# Reading mutations in a minibinder against a Streptomyces peptidoglycan-binding protein

The starting design was an 82-residue minibinder that rested its β-strands and loops against a Streptomyces peptidoglycan-binding protein, or possibly a single domain of it.

Target sequence: MAYSAASDRSACVNQVGTRVYRPSSDVQTLKIPNVLLRQGNTGACVRYAQVLLSSHLGAPGPGFVDGIFGPTTRTYVQRFQRNAGLSVDGVVGPNTWYWLMTIN

Starting binder: MELVSKTKNERIFRIAKDFYILLVKRKNGSIATIIVEEVDGEFEALERDENDPRYRKALEKSKVAKLVHDNPEEFKKYAKSL

Computed backbone of the complex, before any changes:
Amino acid sequence: MAYSAASDRSACVNQVGTRVYRPSSDVQTLKIPNVLLRQGNTGACVRYAQVLLSSHLGAPGPGFVDGIFGPTTRTYVQRFQRNAGLSVDGVVGPNTWYWLMTIN
Amino acid sequence: MELVSKTKNERIFRIAKDFYILLVKRKNGSIATIIVEEVDGEFEALERDENDPRYRKALEKSKVAKLVHDNPEEFKKYAKSL
Repeated sequence: MAYSAASDRSACVNQVGTRVYRPSSDVQTLKIPNVLLRQGNTGACVRYAQVLLSSHLGAPGPGFVDGIFGPTTRTYVQRFQRNAGLSVDGVVGPNTWYWLMTIN
Repeated sequence: MELVSKTKNERIFRIAKDFYILLVKRKNGSIATIIVEEVDGEFEALERDENDPRYRKALEKSKVAKLVHDNPEEFKKYAKSL
């Protein structure tokens, strides 16, 4: 699907707002979505997280970016967290949001 | 472009008014290159999306942003030499 990352970010951030966050003193603060996502959540922020996960890991197939935080999304969050050296809890919190947004 | 900050895990380059590039070392050793816009003193990451007016503005204002867009690995090689 040709849904853009900027459009998904806007839909998410317009609903939940942003907060300023940095994971350590060694990196600059960024504005991140002011929301915590876990299995069972749905909506624009879930879709945005799925777009970012796809950018980092490749999508598991068509239909992954659907705005529904299911078991596959949880697995991909855990895989991303492991690769990024984060706590592997399957939850998209501030630290996970920060590093997900480092996609270039 | 101007290197304006350097830490163990991050370099920040000013590439135009209100636009910067963050070169950030992840814990796994990989390097992220993030184009950001400074708004009211805070950095907002820009999505790589040519239909986003903010992203297009960064590309129009800076040849370096264009390089990052077109060939991020070439930019990373250059930036590491600084």

Nothing here was made or assayed, so all structures and binding effects are predictions.

Binder Thr7, Asn9, Glu10 and Ile12 lay along the target's Asp26–Gln28 loop, while Val24, Arg26, Ala32 and Ile34 gathered around target Trp99 and Thr102. Binder Glu44 and Glu47 formed salt bridges with target Lys31 and Arg9, respectively, and binder Asp49 hydrogen-bonded to target Ser4.

Each mutant was compared with the parent sequence, meaning the best design up to that point.

## A45R

A45R increased predicted affinity sharply. Binder Ala45, in the fifth strand, had offered a backbone hydrogen bond to target Arg9. Arginine instead packed against target Met101 and hydrogen-bonded to its backbone. Its longer reach probably outweighed the loss of a hydrogen bond from binder Arg26 to target Thr102. This mutant became the parent sequence.

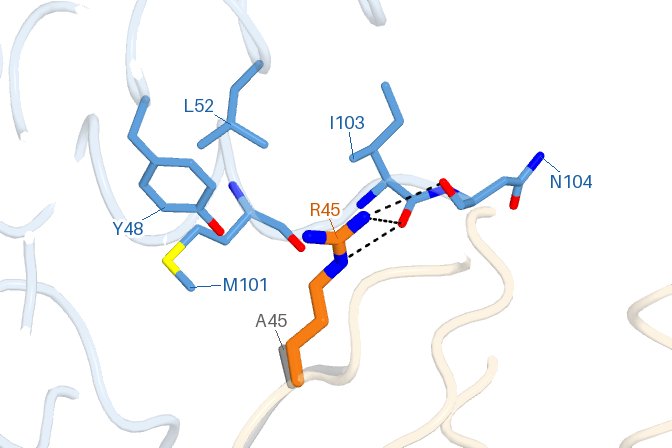
A45R near target Tyr48, Leu52 and Met101, with the old side chain in gray, the new one in orange and target residues in blue. The close-ups each come from a single predicted structure, whose polar contacts are dashed; a bond that most other predictions lack is treated as absent in the text.

## V24P and R48Y

Together, V24P and R48Y left predicted affinity essentially unchanged. In the binder's third strand, proline kept valine's contact with target Trp99 and exchanged Thr102 for Tyr98. At loop position 48, tyrosine lay against target Ile103, whereas arginine had touched Asn104. These may have been even trades, and neither was kept.

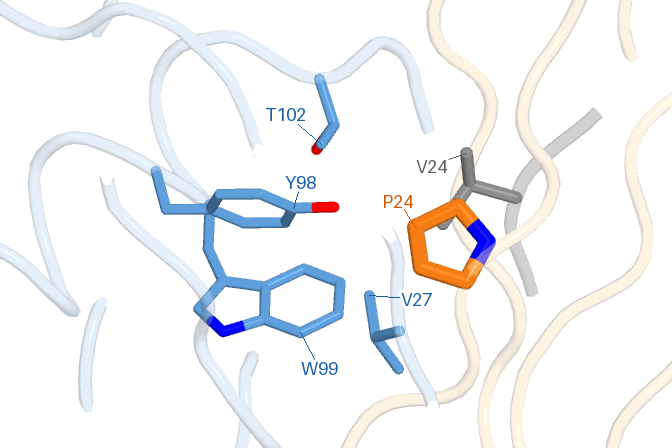
V24P beside target Tyr98, Trp99 and Thr102.

## E74L

E74L was expected to hurt binding. Neither side chain at this position in the binder's third helix made lasting contact with the target, so the interface offered no explanation. Glu74 stayed.

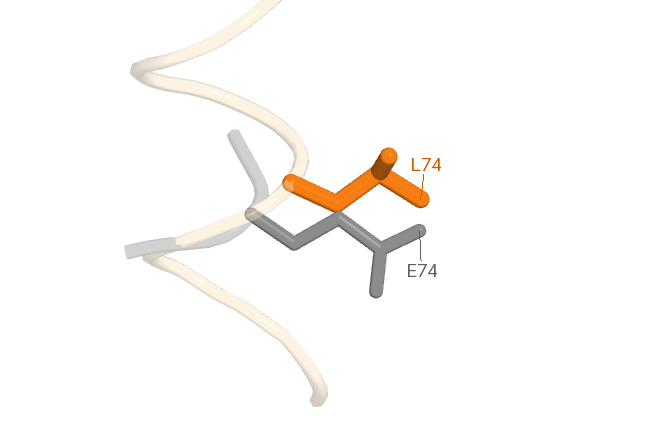
E74L, with no target residue near enough to be drawn.

## E44Q

With E44Q, predicted affinity fell steeply. Glutamine in the binder's fifth strand still rested against target Lys31, but could not form glutamate's salt bridge. Since the two side chains are nearly the same size, the missing charge was the likely cause. The mutation was dropped.

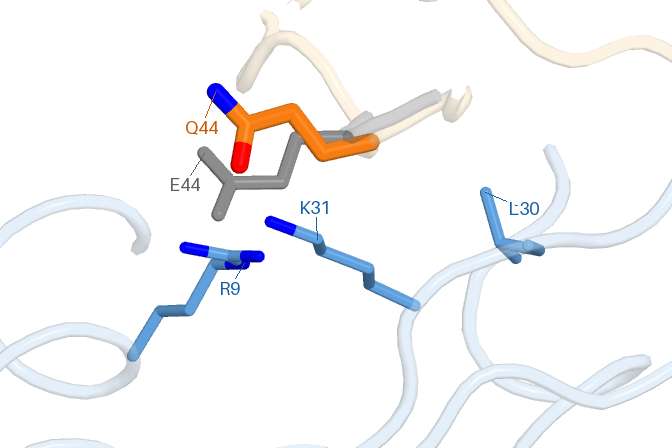
E44Q with target Arg9, Leu30 and Lys31.

## I12L and R48E

The I12L and R48E mutant showed a large decrease in predicted affinity. Binder Ile12, in the second strand, had packed on target Gln28, which leucine only grazed. Glu48 retained arginine's contact with target Asn104 and added a hydrogen bond. Poorer packing or the charge reversal could have been responsible, and both mutations were discarded.

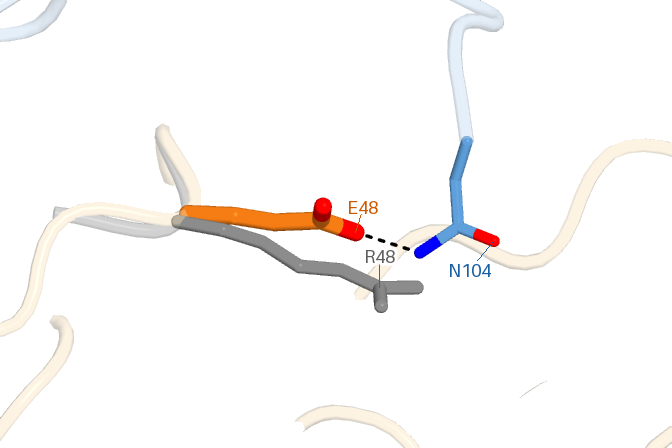
R48E next to target Asn104.

## A32T and R45Y

Combining A32T with R45Y was expected to hurt badly. In a binder loop, Ala32 had touched target Thr102 and Ile103; threonine hydrogen-bonded to Thr102 and the Ile103 backbone, and reached Trp99. Tyr45 preserved both of arginine's interactions with target Met101, while binder Thr7 lost its packing on target Asp26. These contacts did not clearly account for so large a drop, and the parent sequence stood.

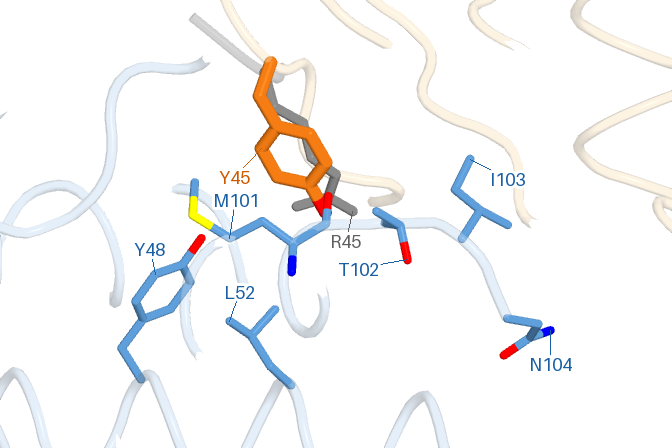
R45Y among target Tyr48, Leu52 and Met101.

## I34V

I34V lowered predicted affinity substantially. From the binder's fourth strand, isoleucine had spanned target Leu30 and Thr102, but valine, one carbon shorter, reached only Thr102. The lost hydrophobic contact probably mattered more than the hydrogen bond binder Arg26 regained with Thr102. Ile34 was retained.

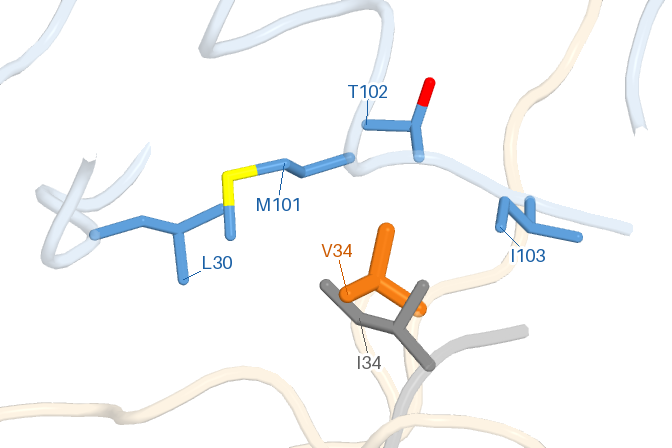
I34V with target Leu30, Met101 and Thr102.

## R26Q and K76R

Predicted affinity decreased greatly with R26Q and K76R. Like arginine, glutamine at binder loop position 26 lay against target Trp99 and bonded to the Thr102 backbone. Either residue at helix position 76 merely brushed target Asn104, and binder Thr7 lost its packing on target Asp26. Removing a positive charge beside the tryptophan ring might have been costly, but that was not tested alone. Neither mutation was kept.

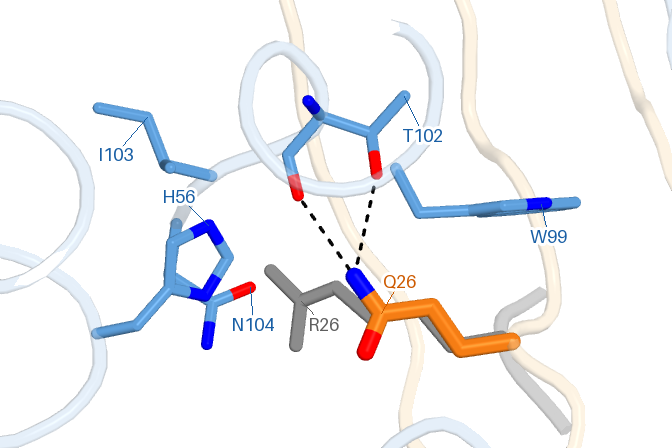
R26Q near target Trp99 and Thr102.

## F43L and R45A

F43L with R45A was expected to help. In the binder's fifth strand, Leu43 kept phenylalanine's packing on target Gln28 but lost the backbone pairing with Lys31. Ala45 still touched target Met101, with a backbone hydrogen bond to Arg9 replacing the bond to Met101.

Elsewhere, binder Arg26 and Thr33 gained hydrogen bonds to target Asn104, and binder Ile34 reached target Tyr98. Because alanine had earlier fared worse than arginine, leucine plausibly drove the gain, although it was not isolated. This pair defined the new parent sequence.

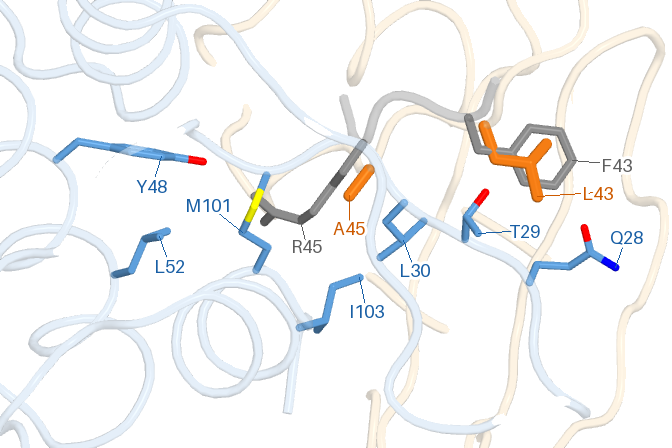
F43L and R45A with target Gln28, Leu30 and Met101.

## A16S and R48F

A16S and R48F brought a steep decrease in predicted affinity. Binder strand position 16 made no persistent target contact with either residue, and Phe48 lay on target Ile103 as arginine had. However, hydrogen bonds disappeared from binder Thr7 to target Asp26, and from binder Arg26 and Thr33 to target Asn104. The damage may therefore have been indirect. The mutant was set aside.

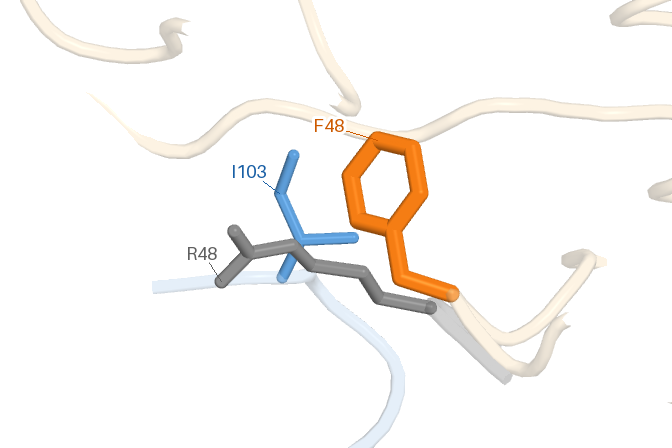
R48F beside target Ile103.

## D49N

D49N was expected to hurt considerably. Binder loop residue Asp49 had hydrogen-bonded to target Ser4 and the backbone of Ala5 and Ala6, whereas asparagine only skimmed Arg9. The binder shifted, and its Thr7 lost hold of target Asp26. A carboxylate suits the exposed backbone NH groups at the start of a helix, so neutralizing it probably removed an anchor. Asp49 stayed.

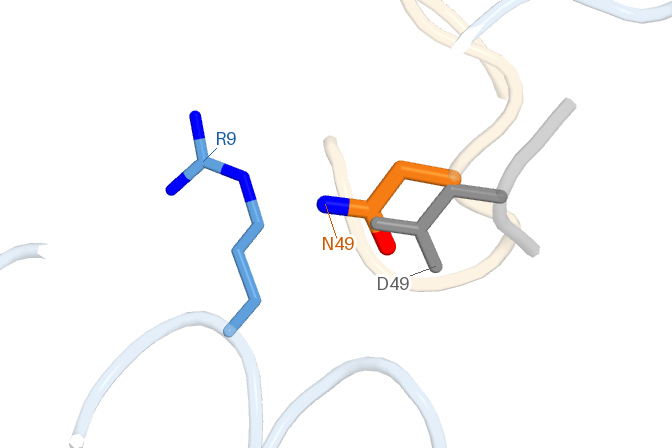
D49N near target Arg9, with the previous binder overlaid on the new pose.

## E10R and L43I

For E10R plus L43I, predicted affinity dropped sharply. In the binder's second strand, Glu10 had packed on target Val27 and Gln28 and bonded to the Gln28 backbone. Arginine contacted Asp26 and its backbone instead, while Ile43 kept leucine's contact with Gln28. The binder moved and its Thr7 let go of Asp26, perhaps displaced by the arginine. Neither mutation was carried forward.

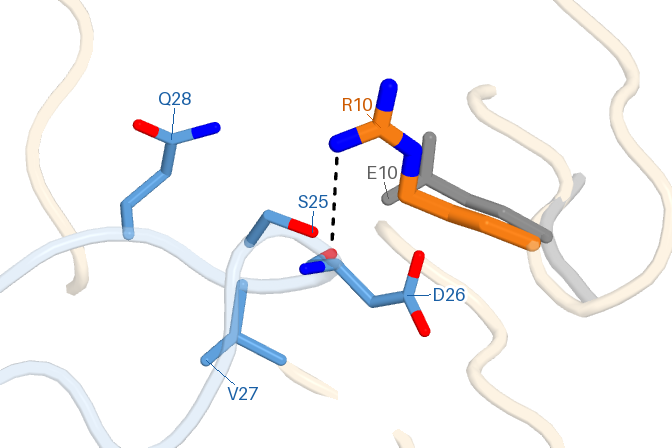
E10R along target Asp26, Val27 and Gln28, with the previous binder overlaid on the new pose.

## E47N and D52F

The E47N and D52F pair made little difference to predicted affinity. Both binder loop positions gave up salt bridges to target Arg9. However, Asn47 hydrogen-bonded to target Arg9 and Tyr48, and Phe52 maintained the contact with target Ala6. Those interactions may have compensated for the lost charges. The parent sequence was unchanged.

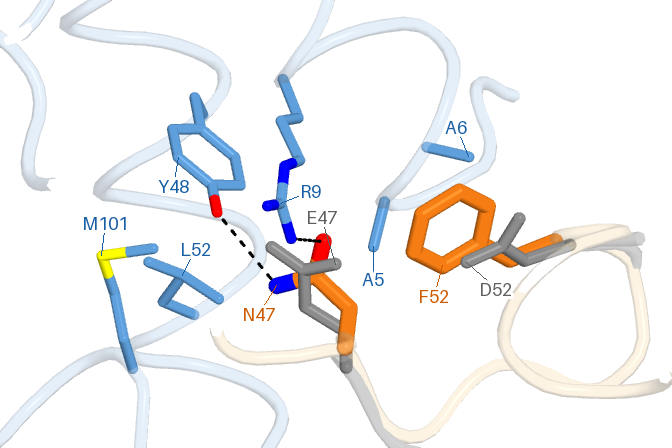
E47N and D52F around target Ala6, Arg9 and Tyr48.

## V24P and A45R

Pairing V24P with A45R increased predicted affinity. Binder Pro24 stayed on target Trp99 but lost valine's contact with Val27. Arg45 extended alanine's packing from target Met101 to Leu30 and bonded to the Met101 backbone, despite sitting near the positive charge of target Arg9. Binder Lys8 also gained a backbone hydrogen bond to target Asp26.

Arginine's earlier result made it the likelier contributor, though proline's share was unknown. Both mutations entered the parent sequence, joining F43L.

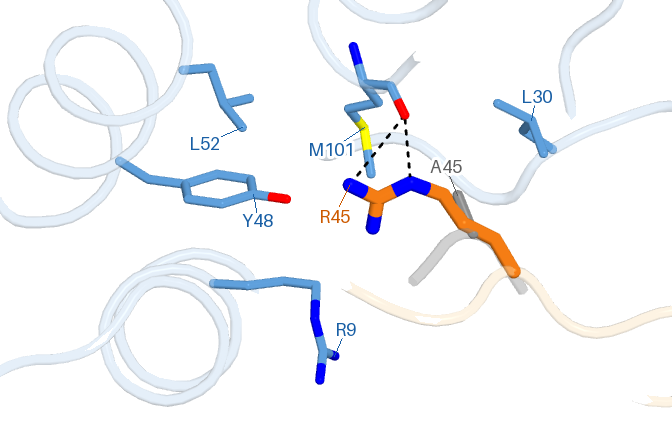
A45R with target Arg9, Leu30 and Met101.

## N28D and A32M

N28D and A32M together were expected to hurt. In the binder's loop, Asp28 touched target Asn83 and Ala84 but lost asparagine's hydrogen bond to the Asn83 backbone, probably because a carboxylate cannot donate one. Met32 added target Asn104 to alanine's contacts with Trp99 and Thr102, while binder Arg26 lost its bond to the Asn104 backbone. Either mutation could have been at fault, and both were dropped.

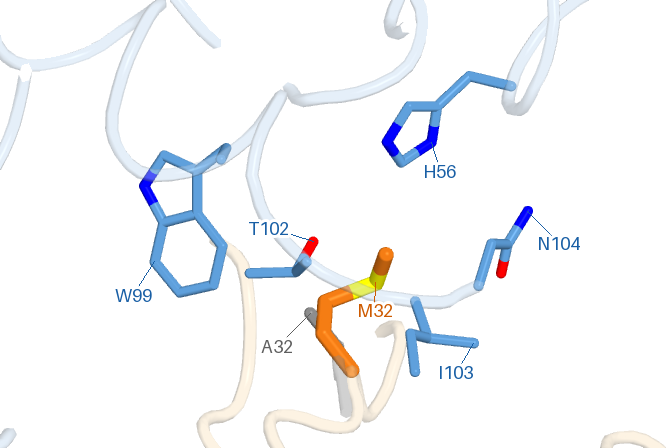
A32M near target Trp99, Thr102 and Asn104.

## E10Q and K25L

Predicted affinity held about level with E10Q and K25L. Binder Gln10 reproduced glutamate's contacts with target Val27 and Gln28, suggesting that charge mattered little there. At binder loop position 25, leucine and lysine alike scarcely reached target Trp99. Binder Ile12 lost its packing on target Gln28, and the mutations were not adopted.

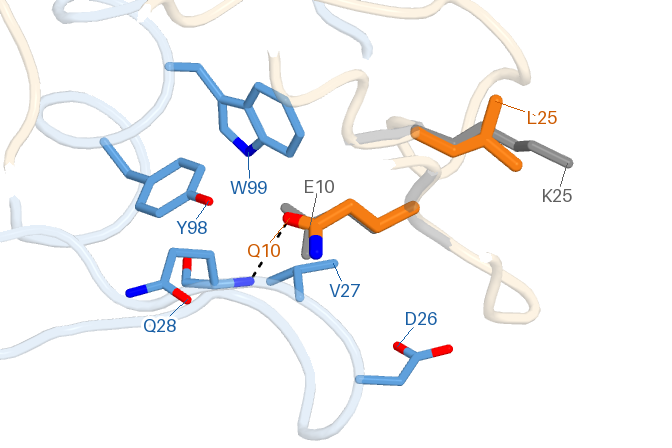
E10Q and K25L with target Val27, Gln28 and Trp99.

## What this target wants from a binder

The best design carried V24P, F43L and A45R. Its predicted affinity was far above that of the starting design, and its interface was modelled with confidence.

Final binder: MELVSKTKNERIFRIAKDFYILLPKRKNGSIATIIVEEVDGELERLERDENDPRYRKALEKSKVAKLVHDNPEEFKKYAKSL

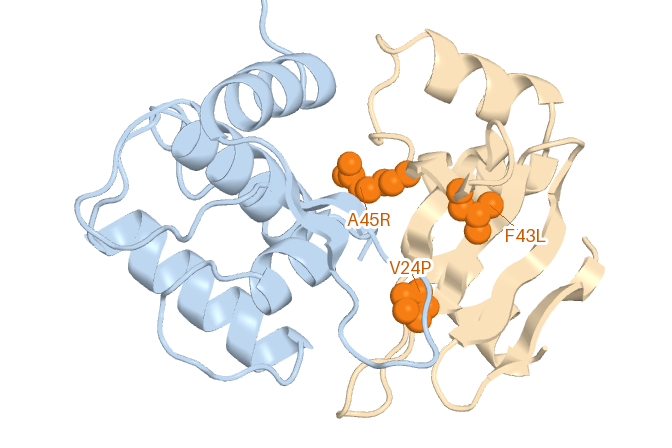
The final complex, with the target in pale blue, the binder in pale orange and side chains that differ from the start as orange spheres.

The clearest preferences came from single mutations. The predictions favored arginine over alanine at binder position 45, reaching target Met101, and isoleucine at 34, spanning target Leu30 and Thr102. They also favored aspartate at 49, against target Ser4–Ala6, and glutamate at 44, although its salt bridge to target Lys31 was not among the final design's contacts.

Paired mutations gave weaker evidence. They supported leucine at binder position 43 against target Gln28, arginine at 26 and valine or proline at 24 against Trp99, a small residue at 32, and a hydrogen-bond donor at 28. Glutamate or glutamine suited position 10, where the binder's segment from Thr7 to Ile12 followed the target's Asp26–Gln28 loop.

The predictions argued against shortening Ile34, neutralizing Glu44 or Asp49, or putting leucine at 74. Charge had to be judged site by site, since the salt bridges to target Arg9 appeared replaceable, and added hydrogen bonds alone did not guarantee higher predicted affinity.